A binder for this GGDEF domain-containing protein from Gammaproteobacteria must recognize a chemically mixed surface, where aromatic and aliphatic groups lie among arginines, glutamines and exposed backbone. The problem is to cover the nonpolar parts while repaying the polar ones for the water they lose.

The target sequence is: MIRPAVARNRIGPLLDQLIIQLNGEGSATQAAWFRRIRRSLDSAHDDFEVLIPIQALSTTQAVGFCFSEDADVLINRILEKAAELAAEFEFDQSSERLKH

The starting design, an 85-residue minibinder, is: MELKVNFSPDSGEKQLKAFKKALEIYLKEIEKREDPKEILSLIYNIDGNTNKATDSGDGIVTITKADGSEVELSLEEFKSLVNFL

Structure prediction before any mutation:
């Protein structure tokens, strides 16, 4: 089960840091993308709504951005944490089926 | 002095809105497809990078990025991206 507060605590500060970095670089469209994700994360009320920003993060590469080296470090960290949260959800679904 | 345009963050939001509109049109063409062998492509630009979305009717949308690398999305994942935007 992904609780919204857990997801916000793990990813939110890194997103804030990334948005500051991107704005400092003048990467307005990149910053806008991650601001939408940050808003989605803040608006999530339950496990299913938390998957929305997590899934959006997983599609970041499909948008077509070219990230600076400094931004890429933060993005990779965020994507790693998002993948960990997504894996916890999949594990919980499997455990429910197996009645752990 | 070469001054890059320092417009408000709204210029970034405007580009994402335009991107969403293009993807919605593309999705409508995918849904209208009568010939299952028809390949449907969209060429789009984000931050000066040219990308290509390709759907060959197999439930996968492939994004070919400016550097030649490919990202595959299921059609469901692609719809979620469009809806999120």
């Amino acid at each position: 089960m992904i609780r919204p507060a857990v997801a916000r605590n793990r990813i939110g500060p890194l997103l804030d840091q990334l948005i500051i970095q991107l704005n400092g670089e003048g990467s307005a469209t990149q910053a806008a993308w991650f601001r939408r994700i940050r808003r989605s994360l803040d608006s999530a009320h339950d496990d299913f709504e938390v998957l929305i920003p997590i899934q959006a993060l997983s599609t970041t590469q499909a948008v077509g951005f070219c990230f600076s080296e400094d931004a890429d470090v933060l993005i990779n960290r965020i994507l790693e944490k998002a993948a960990e949260l997504a894996a916890e959800f999949e594990f919980d679904q499997s455990s429910e089926r197996l009645k752990h | 002095m070469e001054l890059k345009v320092n417009f408000s963050p709204d210029s970034g939001e405007k580009q994402l809105k335009a991107f969403k509109k293009a993807l919605e049109i593309y999705l409508k063409e995918i849904e209208k497809r009568e010939d299952p062998k028809e390949i449907l492509s969209l060429i789009y630009n984000i931050d000066g990078n040219t990308n290509k979305a390709t759907d060959s009717g197999d439930g996968i949308v492939t994004i070919t990025k400016a550097d030649g690398s490919e990202v595959e999305l299921s059609l469901e994942e692609f719809k979620s991206l469009v809806n999120f935007l």

Nothing here has been measured: all structures and effects on binding are computed. Each trial edits the binder and is judged against the current lead, initially the starting design.

The first trial, D47L, replaces a loop aspartate that hydrogen-bonds to target T29 and lies against target F65. The edit is predicted to be strongly deleterious. No reliable binding pose emerges. Leucine is similar in size but cannot form hydrogen bonds with its side chain, which suggests that polarity matters here.

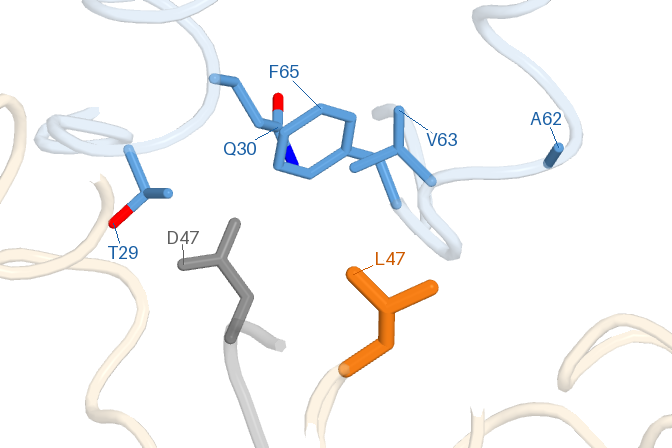
D47L laid onto the earlier pose near target T29, Q30 and F65, with the old side chain gray, the new one orange and target residues blue. In every panel, a dashed line is a polar contact in that particular model; some don't hold up in repeat predictions, and the text doesn't count them.

F84W/L85A alters the binder's C-terminus, where F84 nestles among target W33, R36, I37, S40, I52 and A56, and L85 leans on W33. The pair is predicted to be highly deleterious. Tryptophan reaches the same residues, while alanine keeps a backbone hydrogen bond to R36 but leaves W33. Crowding, lost packing or both could be responsible.

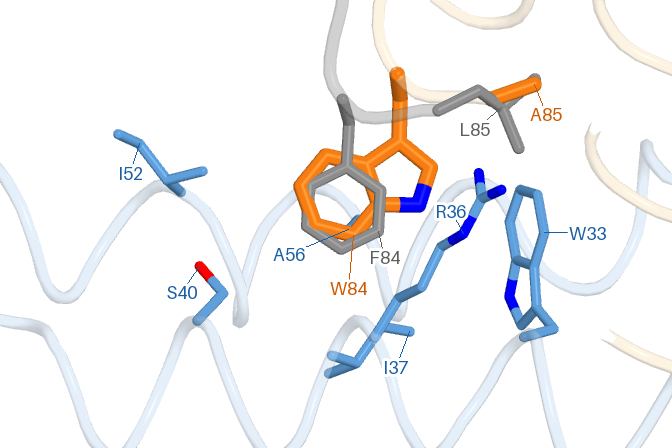
F84W/L85A with target W33, R36, I37, S40, I52 and A56.

Y44D changes a strand tyrosine that hydrogen-bonds to the backbone of target A62. A large deleterious effect is predicted. Aspartate makes no lasting contact, and binder K65 loses its bond to the backbone of target Q61. The new side chain is probably too short, and its charge would ill suit backbone carbonyls.

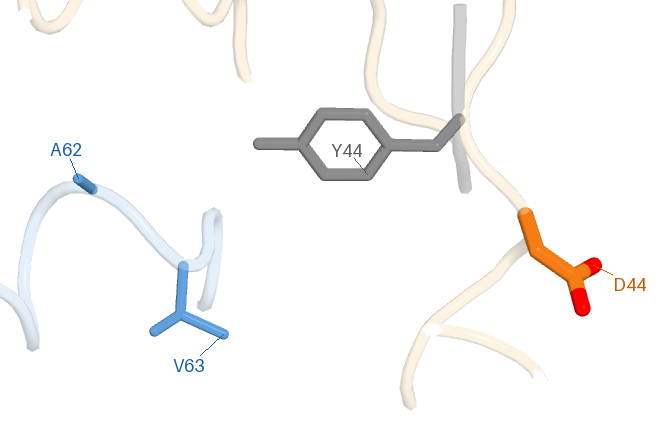
Y44D with target A62 and V63.

K65F removes a lysine that hydrogen-bonds to both the backbone and side chain of target Q61. The exchange is predicted to be neutral. Phenylalanine rests on target A62 and G64, and binder G12 gains a backbone bond to target T29, perhaps offsetting the loss. The lead keeps its lysine.

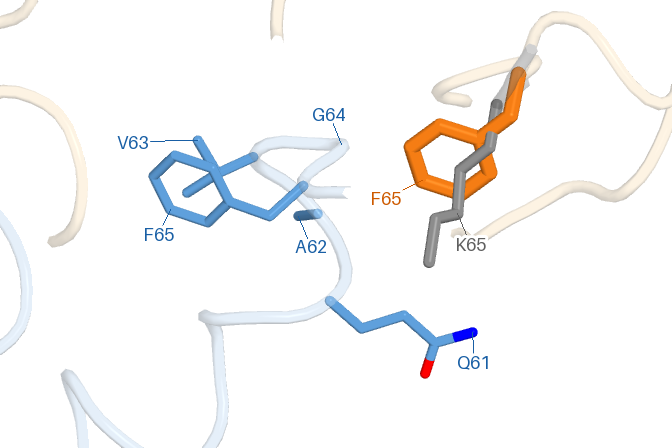
K65F beside the target segment from Q61 to F65.

In F19T, a ring in the binder's first helix that touches target V63 gives way to a small polar side chain. This too is predicted to be neutral, and is not retained. Threonine loses the contact, but binder I46 now meets V63 and binder L81 meets target T59 and A62, so neighbors may compensate.

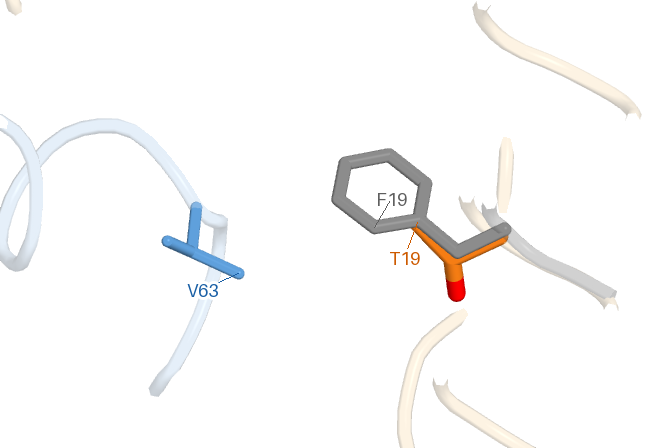
F19T with target V63.

F19L/L85V shrinks the residues lying against target V63 and W33, respectively. The prediction is strongly deleterious. Leucine only grazes V63, and valine loses W33 while keeping the backbone bond to target R36. Since position 19 tolerates threonine, suspicion falls on L85V, although it is not tested alone.

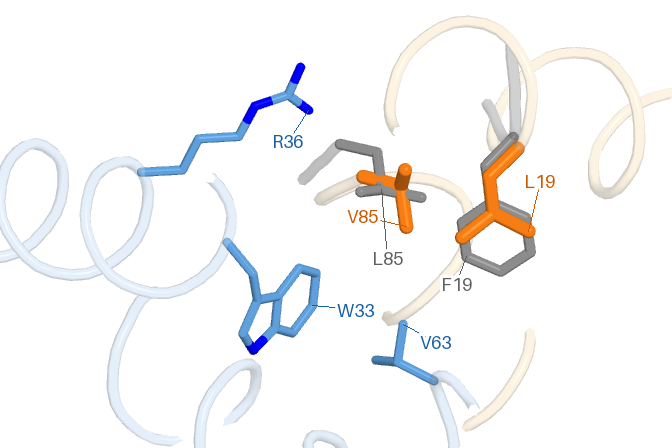
F19L/L85V with target W33, R36 and V63.

I63L/E77Q combines an edit to a strand isoleucine touching target A62 with one to a helix glutamate that has no stable target contact. Together they are predicted to be deleterious. Leucine still touches A62 and glutamine stays clear of the target, so the contacts leave the result unexplained.

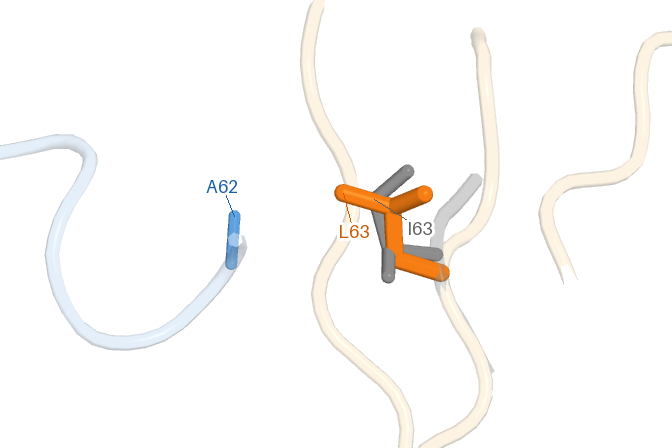
I63L with target A62.

D47M/N51T replaces the aspartate at target T29 and F65, along with an asparagine resting on target G64. The combination is predicted to be severely deleterious. The model finds no dependable pose. This echoes the earlier nonpolar edit at position 47, though N51T may contribute.

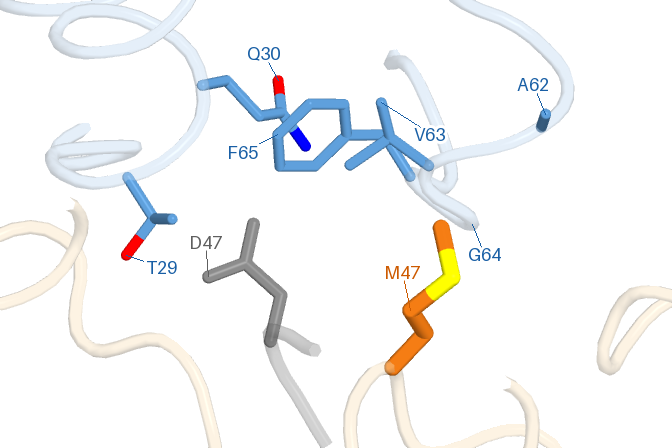
D47M laid onto the earlier pose near target T29, Q30, G64 and F65.

D47Y puts an aromatic ring in place of the same aspartate, the partner of target T29 and F65. Its predicted effect is strongly deleterious. Tyrosine bonds to the backbone of target G26 and S27 and touches S27 and T29, but gives up F65 and the hydrogen bond to T29. A short carboxylate may fit better here, at the start of a target helix.

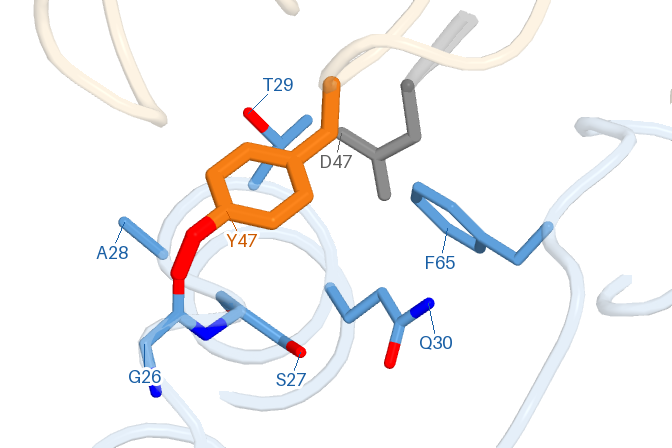
D47Y with target G26, S27, T29 and F65.

F19Y adds a hydroxyl to the ring that contacts target V63. The edit is predicted to be beneficial, and the variant becomes the current lead. Tyrosine keeps that contact, and binder L81 gains one with target T59. The hydroxyl might suit the nearby backbone, but it shows no steady hydrogen bond, so the cause is uncertain.

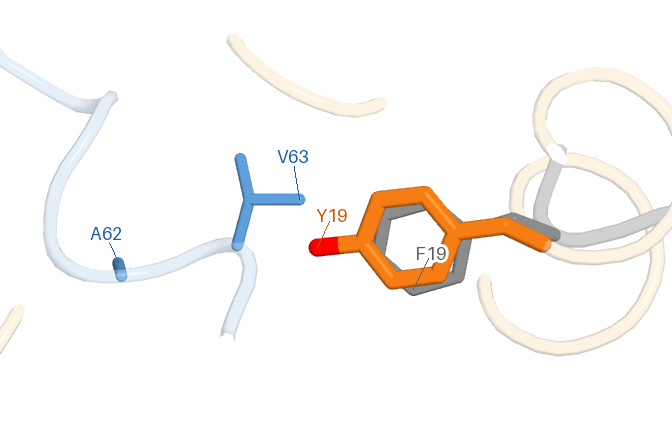
F19Y with target A62 and V63.

Y44H/F84Y edits the tyrosine now bonded to the backbone of target A62 and V63, and the phenylalanine in the pocket beside target W33. A strongly deleterious outcome is predicted. Histidine makes no stable contact, and Y84 retains only target W33 and A56. Short reach at position 44 or a hydroxyl in a largely nonpolar pocket could each be costly.

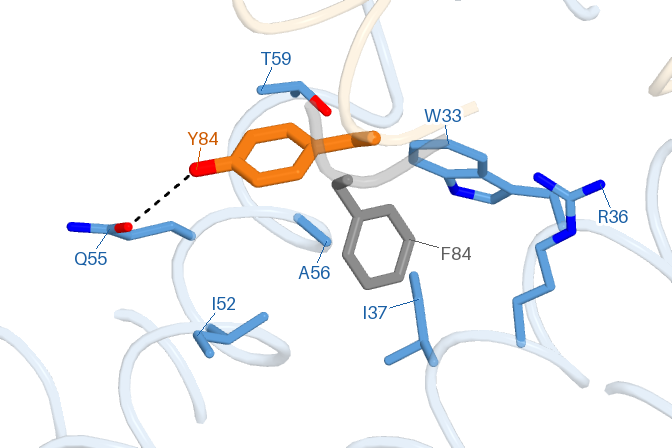
F84Y with target W33, R36, I37, I52 and A56.

I63V trims a carbon from the binder isoleucine that touches target A62. It is predicted to be neutral, and isoleucine stays. Valine still reaches A62, although binder K65 loses its bond to the backbone of target Q61. Either β-branched residue appears adequate.

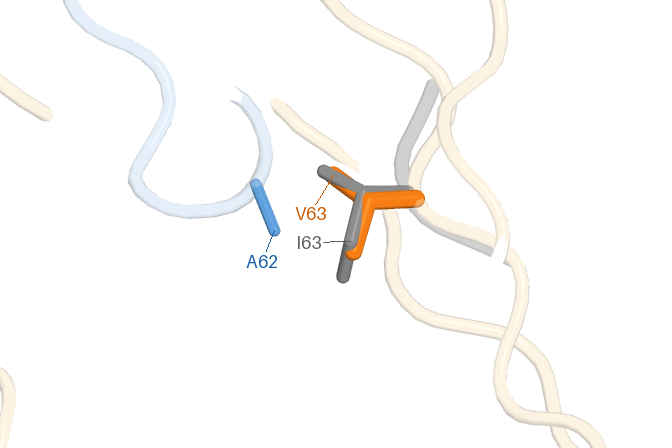
Binder edit I63V with target A62.

L81M exchanges a leucine in contact with target W33 and T59 for a longer, more flexible side chain. The model predicts a markedly deleterious effect. Methionine leaves W33 and lies against target T59, A62 and V63, while binder Y44 loses its bond to A62. It may both uncover the tryptophan and disturb the neighboring tyrosine.

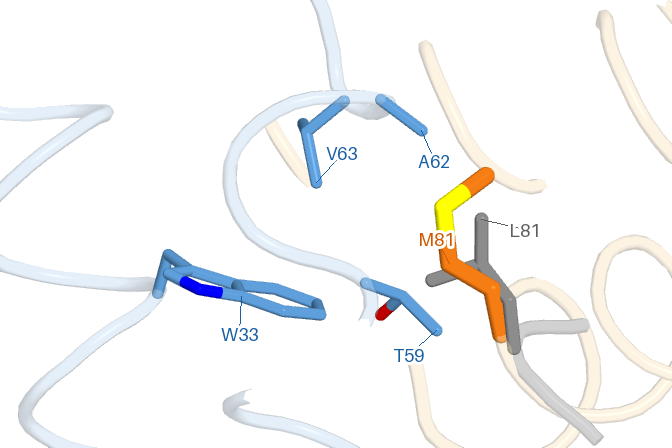
L81M with target W33, T59, A62 and V63.

Q15E/K17Y changes a glutamine that touches and hydrogen-bonds to target T29, and a lysine that only brushes target R36. The pair is predicted to be beneficial and joins F19Y in the current lead. Both new residues keep roughly the old contacts. Binder E13 gains a salt bridge to target R35, I46 gains contacts with target T29 and V63, and D47 now bonds to target Q30 rather than T29. A more negative helix may suit the target's arginines, but neither edit can be credited alone.

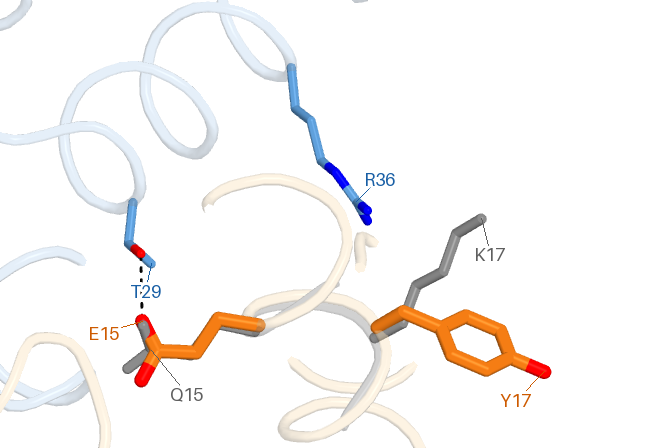
Q15E/K17Y with target T29 and R36.

Y44I substitutes an aliphatic side chain for the tyrosine bonded to the backbone of target A62 and V63. This is predicted to be deleterious. Isoleucine has no persistent contact, and new bonds from binder Y19 and N51 to the target backbone apparently fail to compensate. Hydrophobic bulk alone seems insufficient.

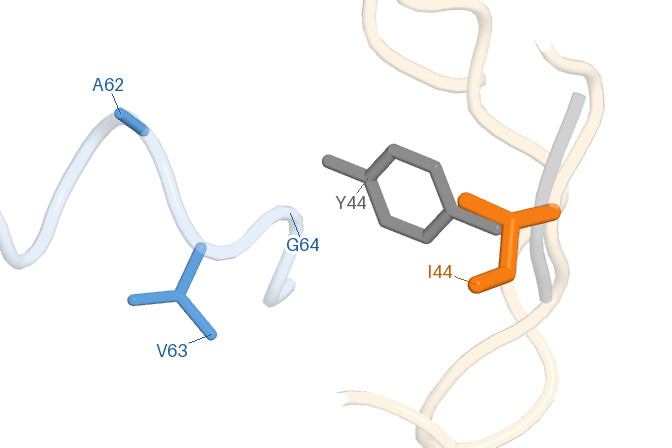
Y44I with target A62, V63 and G64.

Y44V/D47R replaces that same tyrosine and the aspartate that now touches target T29, Q30 and F65 and bonds to Q30. The predicted result is heavily deleterious. Valine loses contact, arginine keeps only a hydrogen bond to T29, and binder I46 lets go of target V63 and G64. Both edits plausibly contribute.

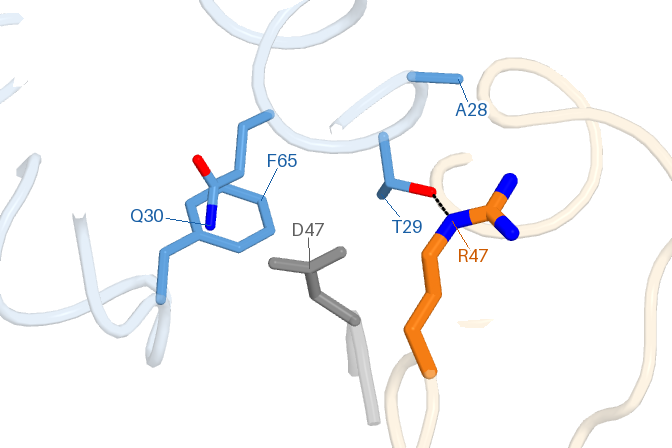
D47R with target T29, Q30 and F65.

Y44W/D47S again changes the partners of the target's A62–V63 backbone and of its T29, Q30 and F65. These edits are predicted to be deleterious. Tryptophan preserves the bond to V63 but not A62, and serine merely skims T29. Each seems only a partial substitute, though their costs cannot be separated.

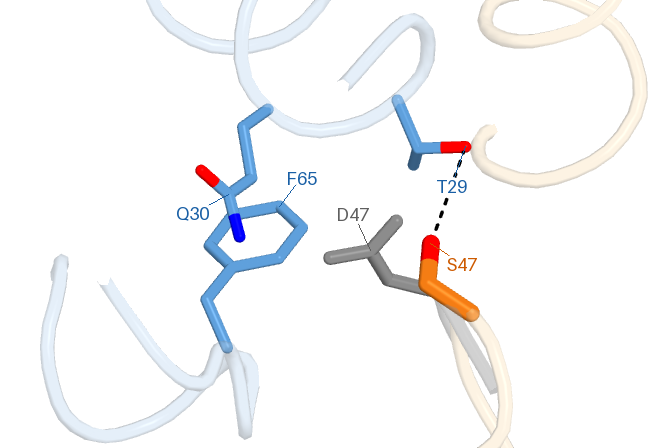
D47S with target T29, Q30 and F65.

E13R reverses the charge of a glutamate that rests on target A32 and forms salt bridges with target R35 and R36. The reversal is predicted to be neutral, and the lead keeps glutamate. Arginine loses both bridges and scarcely reaches A32. The bridges may be exposed to water and worth little, which also cautions against a simple charge explanation for Q15E/K17Y.

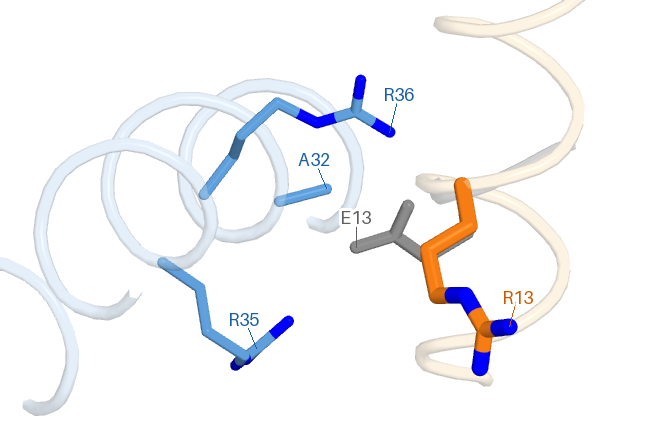
E13R with target A32, R35 and R36.

The best design overall carries Q15E/K17Y/F19Y. It is predicted to be a large improvement on the start, with a confidently modelled interface.

Its sequence is: MELKVNFSPDSGEKELYAYKKALEIYLKEIEKREDPKEILSLIYNIDGNTNKATDSGDGIVTITKADGSEVELSLEEFKSLVNFL

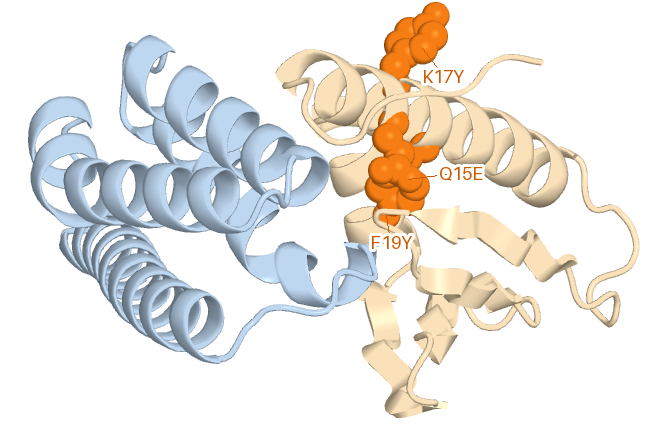
The final complex, with the target pale blue, the binder pale orange and the side chains that differ from the start as orange spheres.

For this target, the predictions favor nonpolar cover around its W33 and precisely placed polar groups nearby. Binder F84 fills the pocket, with leucines at 16, 81 and 85 against W33. Position 44 calls for tyrosine, which reaches the backbone of target A62 and V63, and position 47 for aspartate beside target T29, Q30 and F65, supported by binder I46. In the first helix, Y19 is favored, as are E15 and Y17 together, while binder positions 13 and 65 are more permissive and 63 accepts valine. The predictions argue against replacing Y44 or D47, against methionine at 81 and, less certainly because those edits come in pairs, against enlarging F84 or shortening L85.